# Tuning a nanobody against a thioesterase-like protein

The target is a fluoroacetyl-CoA-specific thioesterase-like domain-containing protein from Bacillota, possibly just one domain of it. The binding site lies mostly on its strands and the neighboring loops.

Target sequence: MNMMNKYVDLEKVVEESGLASTMKSGSLAVLATPQLAAWMEETACACIGQANDLTVEPEEQEAMTSVGTKLNLDHLKASPLGATIKVRATLTKVDGRKMEFWCEAWQGNDLIGQASHTRVMVDAAKFVNKTYGFKQ

Starting nanobody: QVQLQESGGGLVQPGGSLRLSCAASGDISSIKRMGWYRQSPGKQRELVATIDNSDEAHHVYSVKGRFTISRENAKNAWYLQMNSLKPEDTGVYYCHATRYLEDSSWGQGTQVTVSS

The predicted pose of the binder on its target:
Amino acid sequence: MNMMNKYVDLEKVVEESGLASTMKSGSLAVLATPQLAAWMEETACACIGQANDLTVEPEEQEAMTSVGTKLNLDHLKASPLGATIKVRATLTKVDGRKMEFWCEAWQGNDLIGQASHTRVMVDAAKFVNKTYGFKQ
Amino acid sequence: QVQLQESGGGLVQPGGSLRLSCAASGDISSIKRMGWYRQSPGKQRELVATIDNSDEAHHVYSVKGRFTISRENAKNAWYLQMNSLKPEDTGVYYCHATRYLEDSSWGQGTQVTVSS
Repeated sequence: MNMMNKYVDLEKVVEESGLASTMKSGSLAVLATPQLAAWMEETACACIGQANDLTVEPEEQEAMTSVGTKLNLDHLKASPLGATIKVRATLTKVDGRKMEFWCEAWQGNDLIGQASHTRVMVDAAKFVNKTYGFKQ
Repeated sequence: QVQLQESGGGLVQPGGSLRLSCAASGDISSIKRMGWYRQSPGKQRELVATIDNSDEAHHVYSVKGRFTISRENAKNAWYLQMNSLKPEDTGVYYCHATRYLEDSSWGQGTQVTVSS
């Protein structure tokens, strides 16, 4: 499996729905930490999809997904409504089904956030069925 | 505030080694994480490795087995040992400190050039 160059960039814009005041994660009209966390998870998921496209058969990809188990986020700088944020997720370790990422968020040349993030590959149907208590 | 100064860069042949140092001064006790980033000409700054106060380290795959991030608390210094250097490792290397108060600082950078 070729693990070189395993990163994805996504561009995001701070919208009203992602402000701390709107999400009730604070009182200020600035990018909410939970919105940044969600973007980092989304970008890590996209990074997994890119890696799987290179090495995993399409029918196997349909059966598997990832679930987040840890996100340790440093929100380093506030961003205003309308700011464009580049979010990068870099795959840094694969240990069986466990995948570790370093996530970064940039506003221009300013690093506004960073995180260590862990995701675990699971069978999508089995995971959901177990969560809801359905027979497999 | 925290001030960071990188050193140890230089010109080296492919397969050679360098040890980068990042010396920190100022409010050192507030540092919770240190990282090394690099920037090649015409490209954006990218992560190389990061380490926290529990010595939990992460390295990007392109440097695994070749580079090691470490720290020396007695000297308030962090290091990047770079072995088996390749031309694609050429760039300006920056150290980056994250502080407990959700603030961060960059060093000035040190040039690493890998060529024959």

Numbering is sequential along each chain, with no antibody scheme. Nothing here is measured: all structures and binding effects are computational predictions.

The starting nanobody uses both its CDR loops and its framework. Framework residues Y37 and L47 meet target W102, while Y61 lies against target L91, T92 and K93. Each mutant is built from the running best, initially this design, and compared with it.

## K to N at position 32, R to G at position 33

Problem: How does the nanobody respond to two neutral residues in CDR1?

Solution: Computed binding goes down sharply. Originally, K32 forms a salt bridge with target D74 and R33 rests against target W102. The mutant has no reliable pose, perhaps because it loses both positive charges near an acidic residue.

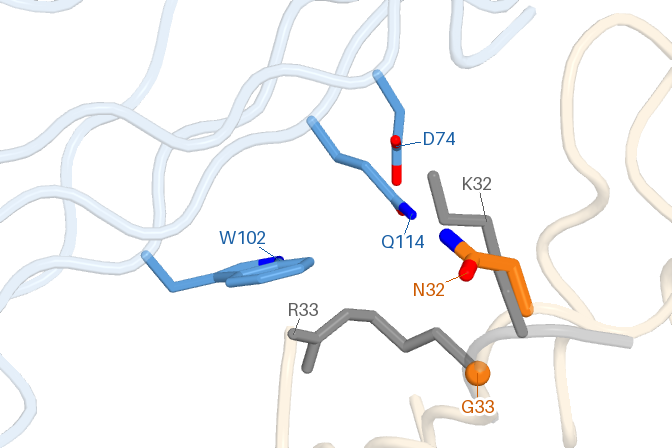
Binder N32 and G33 (new side chains orange, old gray), overlaid on the earlier pose with target D74, W102 and Q114 (blue). Here and below, any dashes link polar atoms that lie close in one sampled model; the text goes by what most predictions agree on, which may be fewer bonds.

## H to F at position 59, S to L at position 104

Problem: What do more hydrophobic residues do in CDR2 and CDR3?

Solution: Predicted affinity is much lower. H59 only grazes target T92, and S104 sits against target L76. Leucine looks like a natural partner for L76, yet the mutant finds no convincing placement, and the contacts don't say why.

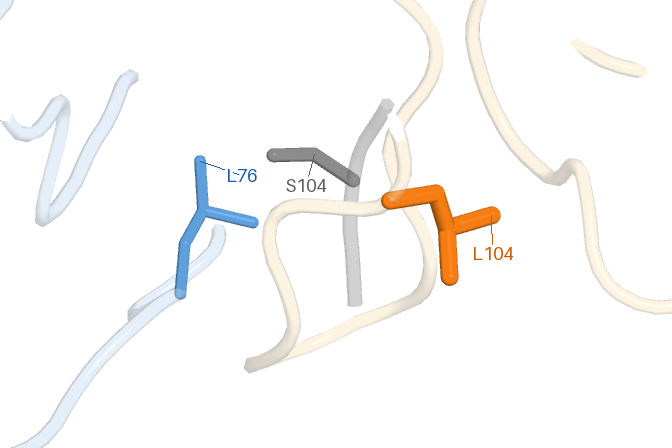
Binder L104 replacing S104, beside target L76.

## K to R at position 32, D to N at position 103

Problem: How do conservative swaps in CDR1 and CDR3 fare?

Solution: Computed binding goes up, and this mutant becomes the running best. R32 keeps the salt bridge to target D74, possibly with better geometry from its broad guanidinium group. N103 gives up a faint touch on target L76 but also removes a negative charge, so either mutation could be responsible. Binder T98 stops packing against D74.

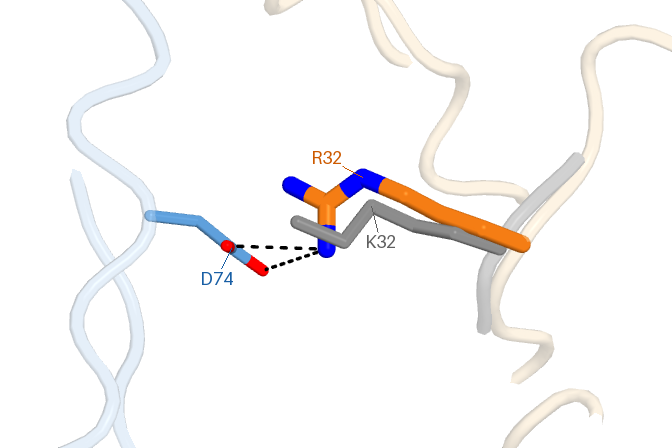
Binder R32 replacing K32, beside target D74.

## H to K at position 96, E to T at position 102

Problem: What follows from making CDR3 more positive?

Solution: The pair is predicted to be very harmful. H96 lies against target L111, while E102 skims target H75 and L76. The mutant cannot be placed with confidence. A charged lysine may suit that leucine poorly, though T102 could also be at fault.

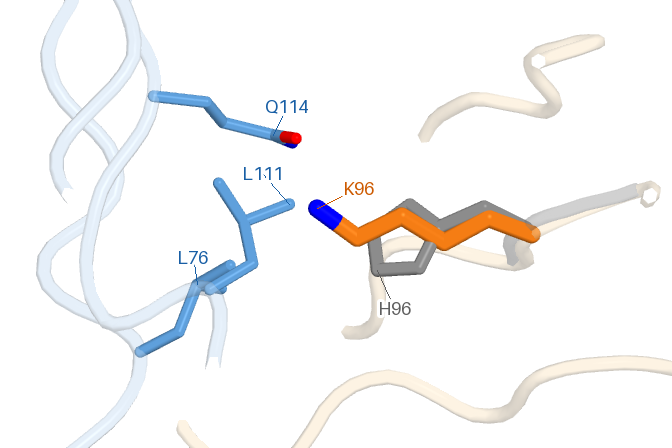
Binder K96 replacing H96, overlaid on the earlier pose with target L76, L111 and Q114.

## R to K at position 33, T to Y at position 98

Problem: What happens with lysine in CDR1 and tyrosine in CDR3?

Solution: Predicted affinity is far lower, with no dependable pose. Beforehand, R33 leans on target W102 and T98 hydrogen-bonds to target Q114. Lysine keeps the charge but lacks arginine's flat end, and tyrosine carries its hydroxyl much farther out than threonine. Either difference might matter.

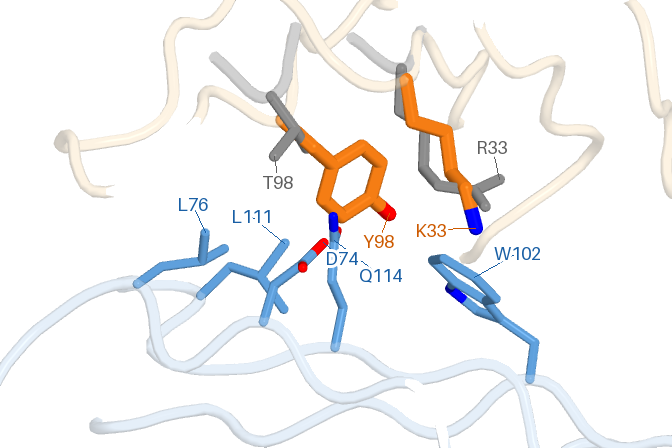
Binder K33 and Y98, overlaid on the earlier pose with target D74, W102 and Q114.

## R to K at position 32, L to F at position 101

Problem: How does restoring CDR1's lysine combine with phenylalanine in CDR3?

Solution: Computed binding goes down. K32 still pairs with target D74 and now packs against it too. F101 makes a backbone-to-backbone hydrogen bond with target L76, where L101 has no lasting contact.

However, the pose shifts. Binder Y37 trades its hydrogen bond to target W102 for one to E104, and binder Q44 and R45 bond to target R88. Binder Y61 loses its packing on target L91 and T92, which may outweigh the gains.

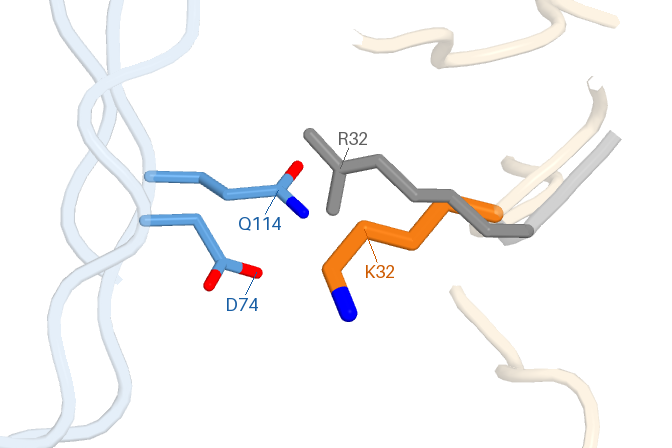
Binder K32 replacing R32 near target D74 and Q114, with the old binder overlaid on the new pose.

## R to Y at position 32, S to A at position 104

Problem: What comes of tyrosine in CDR1 and alanine in CDR3?

Solution: These mutations are predicted to be strongly harmful, and the pose becomes uncertain. Tyrosine cannot reproduce R32's salt bridge to target D74, a plausible cause. Alanine also removes the hydroxyl from S104, which lies against target L76.

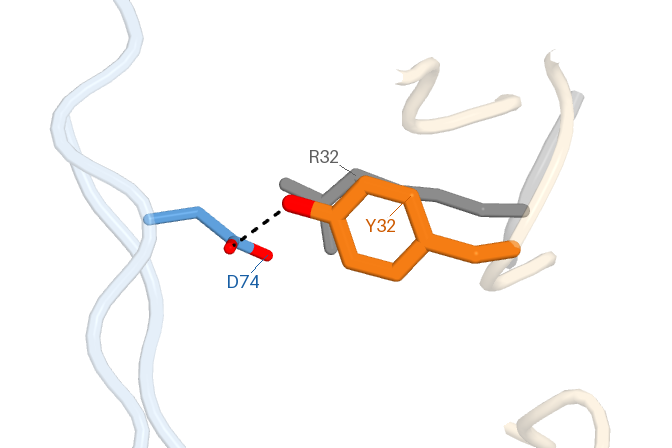
Binder Y32 replacing R32, beside target D74.

## H to Y at position 58, H to Y at position 96

Problem: How do tyrosines compare with histidines in CDR2 and CDR3?

Solution: Computed binding goes down steeply. H58 just reaches target T92, and H96 packs against target L111. No trustworthy pose emerges for the mutant, so crowding by the larger rings is only a guess.

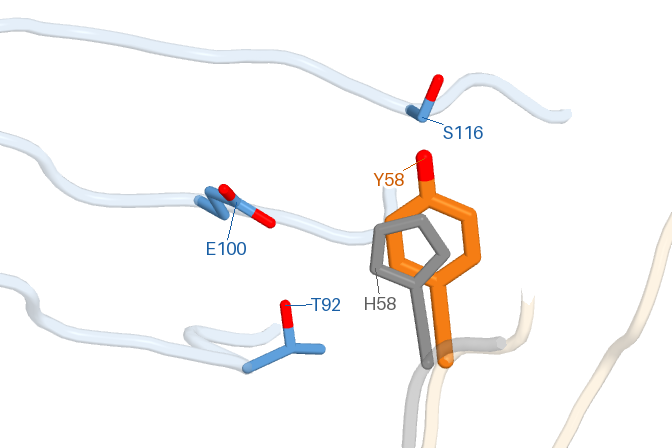
Binder Y58 replacing H58, near target T92, E100 and S116.

## R to S at position 32, T to A at position 98

Problem: What do smaller side chains do in CDR1 and CDR3?

Solution: Predicted affinity is much lower, and the mutant has no settled position. Serine cannot supply R32's charge to target D74, and alanine lacks the hydroxyl with which T98 can bond to target Q114. Two polar anchors probably vanish together.

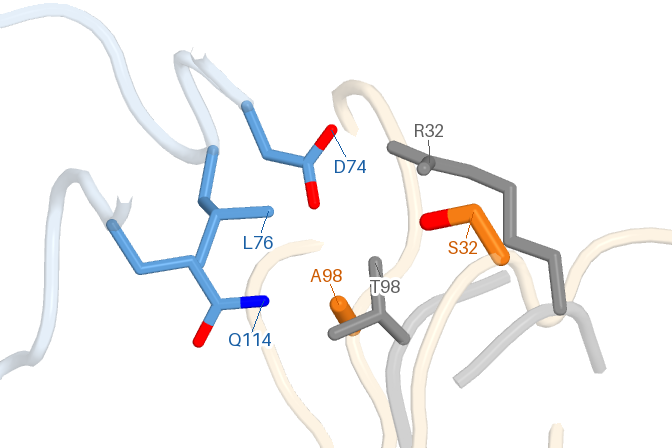
Binder S32 and A98, near target D74, L76 and Q114.

## H to W at position 59, T to I at position 98

Problem: How do tryptophan in CDR2 and isoleucine in CDR3 fare?

Solution: Computed binding goes down a long way, leaving no credible pose. Tryptophan adds bulk where H59 brushes target T92. Isoleucine is branched like T98, but its side chain cannot hydrogen-bond to target Q114. Tyrosine, alanine and isoleucine all fare badly here, suggesting a small polar residue fits, though each comes with another mutation.

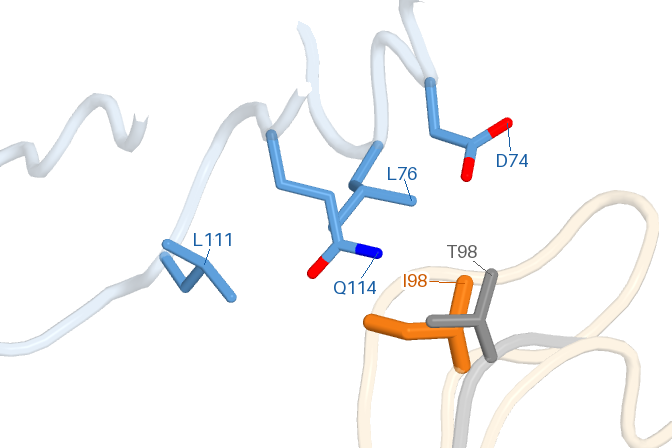
Binder I98 replacing T98, near target L76, L111 and Q114.

## H to Y at position 58, N to S at position 103

Problem: What happens when the CDR2 tyrosine comes with serine in CDR3?

Solution: The combination is predicted to be very harmful. Y58 packs against target T92 more fully than histidine does, and S103 lightly touches target L76, whereas N103 has no stable partner. These contacts don't explain the loss, although both Y58 mutants do poorly.

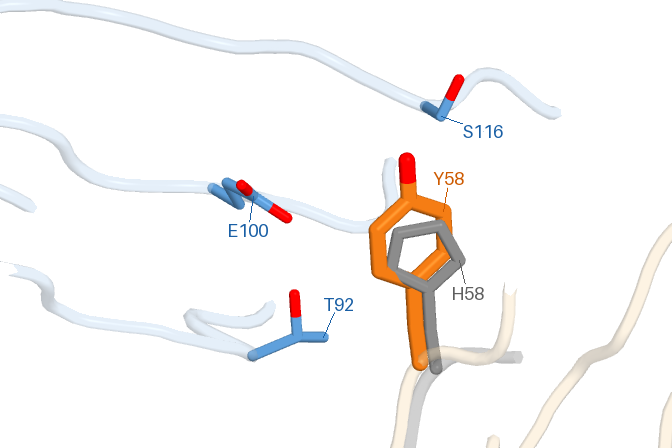
Binder Y58 replacing H58, near target T92, E100 and S116.

## I to V at position 28, D to G at position 55

Problem: What is the effect of trimming CDR1 and CDR2?

Solution: The mutations are predicted to be harmless, with computed binding about level. Neither position holds a lasting target contact before or after, which probably explains the tolerance. The running best stays as it is.

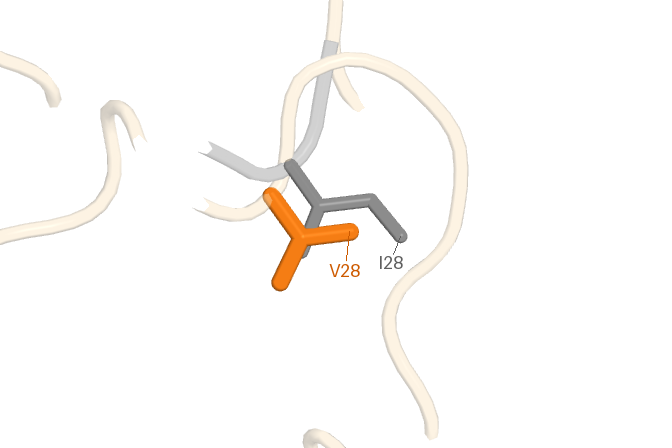
Binder V28 replacing I28, with no target residue close enough to draw.

## T to G at position 50, S to Y at position 104

Problem: What follows from shrinking a CDR2 residue and enlarging one in CDR3?

Solution: Predicted affinity is higher, making this the running best. G50 retains only a trace of threonine's contact with target W102, while Y104, like serine, packs against target L76, now offering a broad ring.

Meanwhile, the unchanged binder R33 gains a salt bridge to target D74, a hydrogen bond to the backbone of target N72 and packing on target Q114. Glycine may make room for this rearrangement, or tyrosine may adjust how the nanobody sits; their effects cannot be separated.

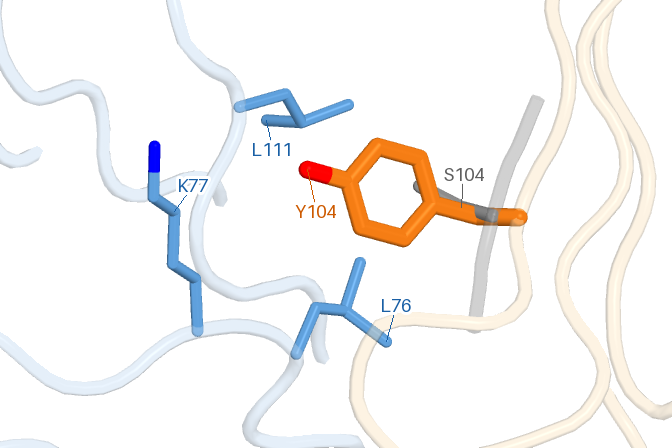
Binder Y104 replacing S104, near target L76, K77 and L111.

## R to Y at position 33, Y to M at position 104

Problem: What do tyrosine in CDR1 and methionine in CDR3 bring?

Solution: Computed binding goes down sharply. R33 bonds to target N72 and D74 and lies against Q114 and A115, whereas Y33 only packs on target W102. M104 keeps the contact with target L76. Binder D52 also loses target S116, and binder N53 loses N72, suggesting that arginine supports a wider polar network.

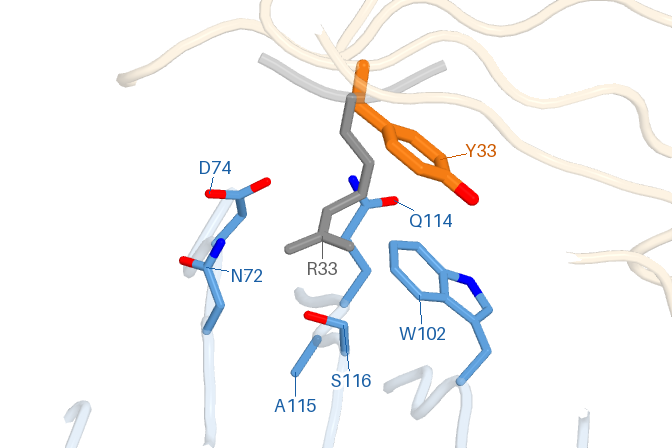
Binder Y33 replacing R33, near target N72, D74, W102 and Q114.

## R to F at position 33, D to F at position 52

Problem: How do phenylalanines fare in CDR1 and CDR2?

Solution: Predicted affinity is far lower, and no pose is convincing. Phenylalanine's ring can replace neither R33's bonds to target N72 and D74 nor D52's hydrogen bond to target S116. This patch appears to need polar partners.

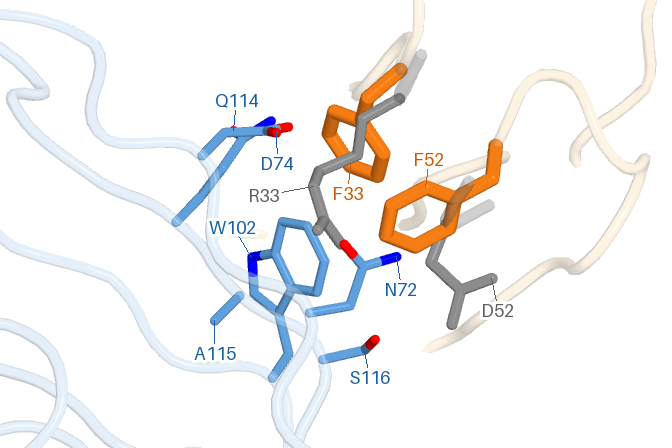
Binder F33 and F52, near target N72, D74 and S116.

## What this target wants from a binder

The best design carries K to R at position 32, T to G at position 50, D to N at position 103 and S to Y at position 104. Its predicted affinity is much higher than the starting nanobody's, and its modelled interface is moderately confident.

Final nanobody: QVQLQESGGGLVQPGGSLRLSCAASGDISSIRRMGWYRQSPGKQRELVAGIDNSDEAHHVYSVKGRFTISRENAKNAWYLQMNSLKPEDTGVYYCHATRYLENYSWGQGTQVTVSS

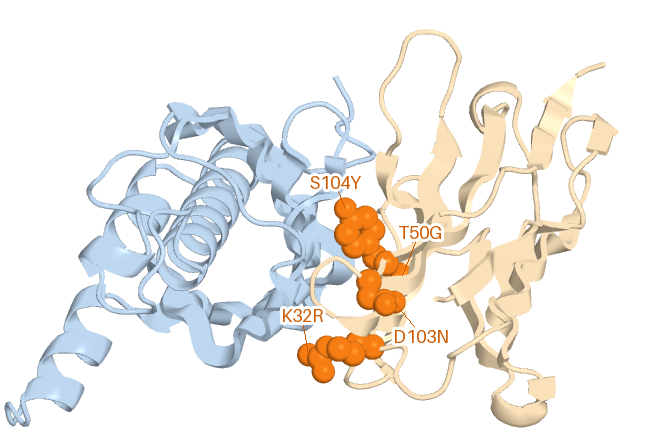
The final complex, with the target pale blue, the binder pale orange and the mutated side chains as orange spheres.

The predictions favor positive charge facing target D74, ideally arginines at binder positions 32 and 33. Around them, they favor compact polar residues: binder D52 for target S116, N53 for target N72 and T98 for target Q114.

Larger side chains supply the packing. Binder Y104 and L101 cover target L76, while framework L47 meets target W102, Y61 lies along target L91 to K93, and W106 rests on the target's own W106 and L111.

The predictions disfavor neutral residues at binder position 32, replacing R33 or T98, and swapping the histidines at 58, 59 and 96 for the larger or charged residues tried. At position 104, mutants with leucine, alanine or methionine all fare poorly, so hydrophobicity alone seems insufficient. Because every mutation comes paired with another, these preferences remain inferences.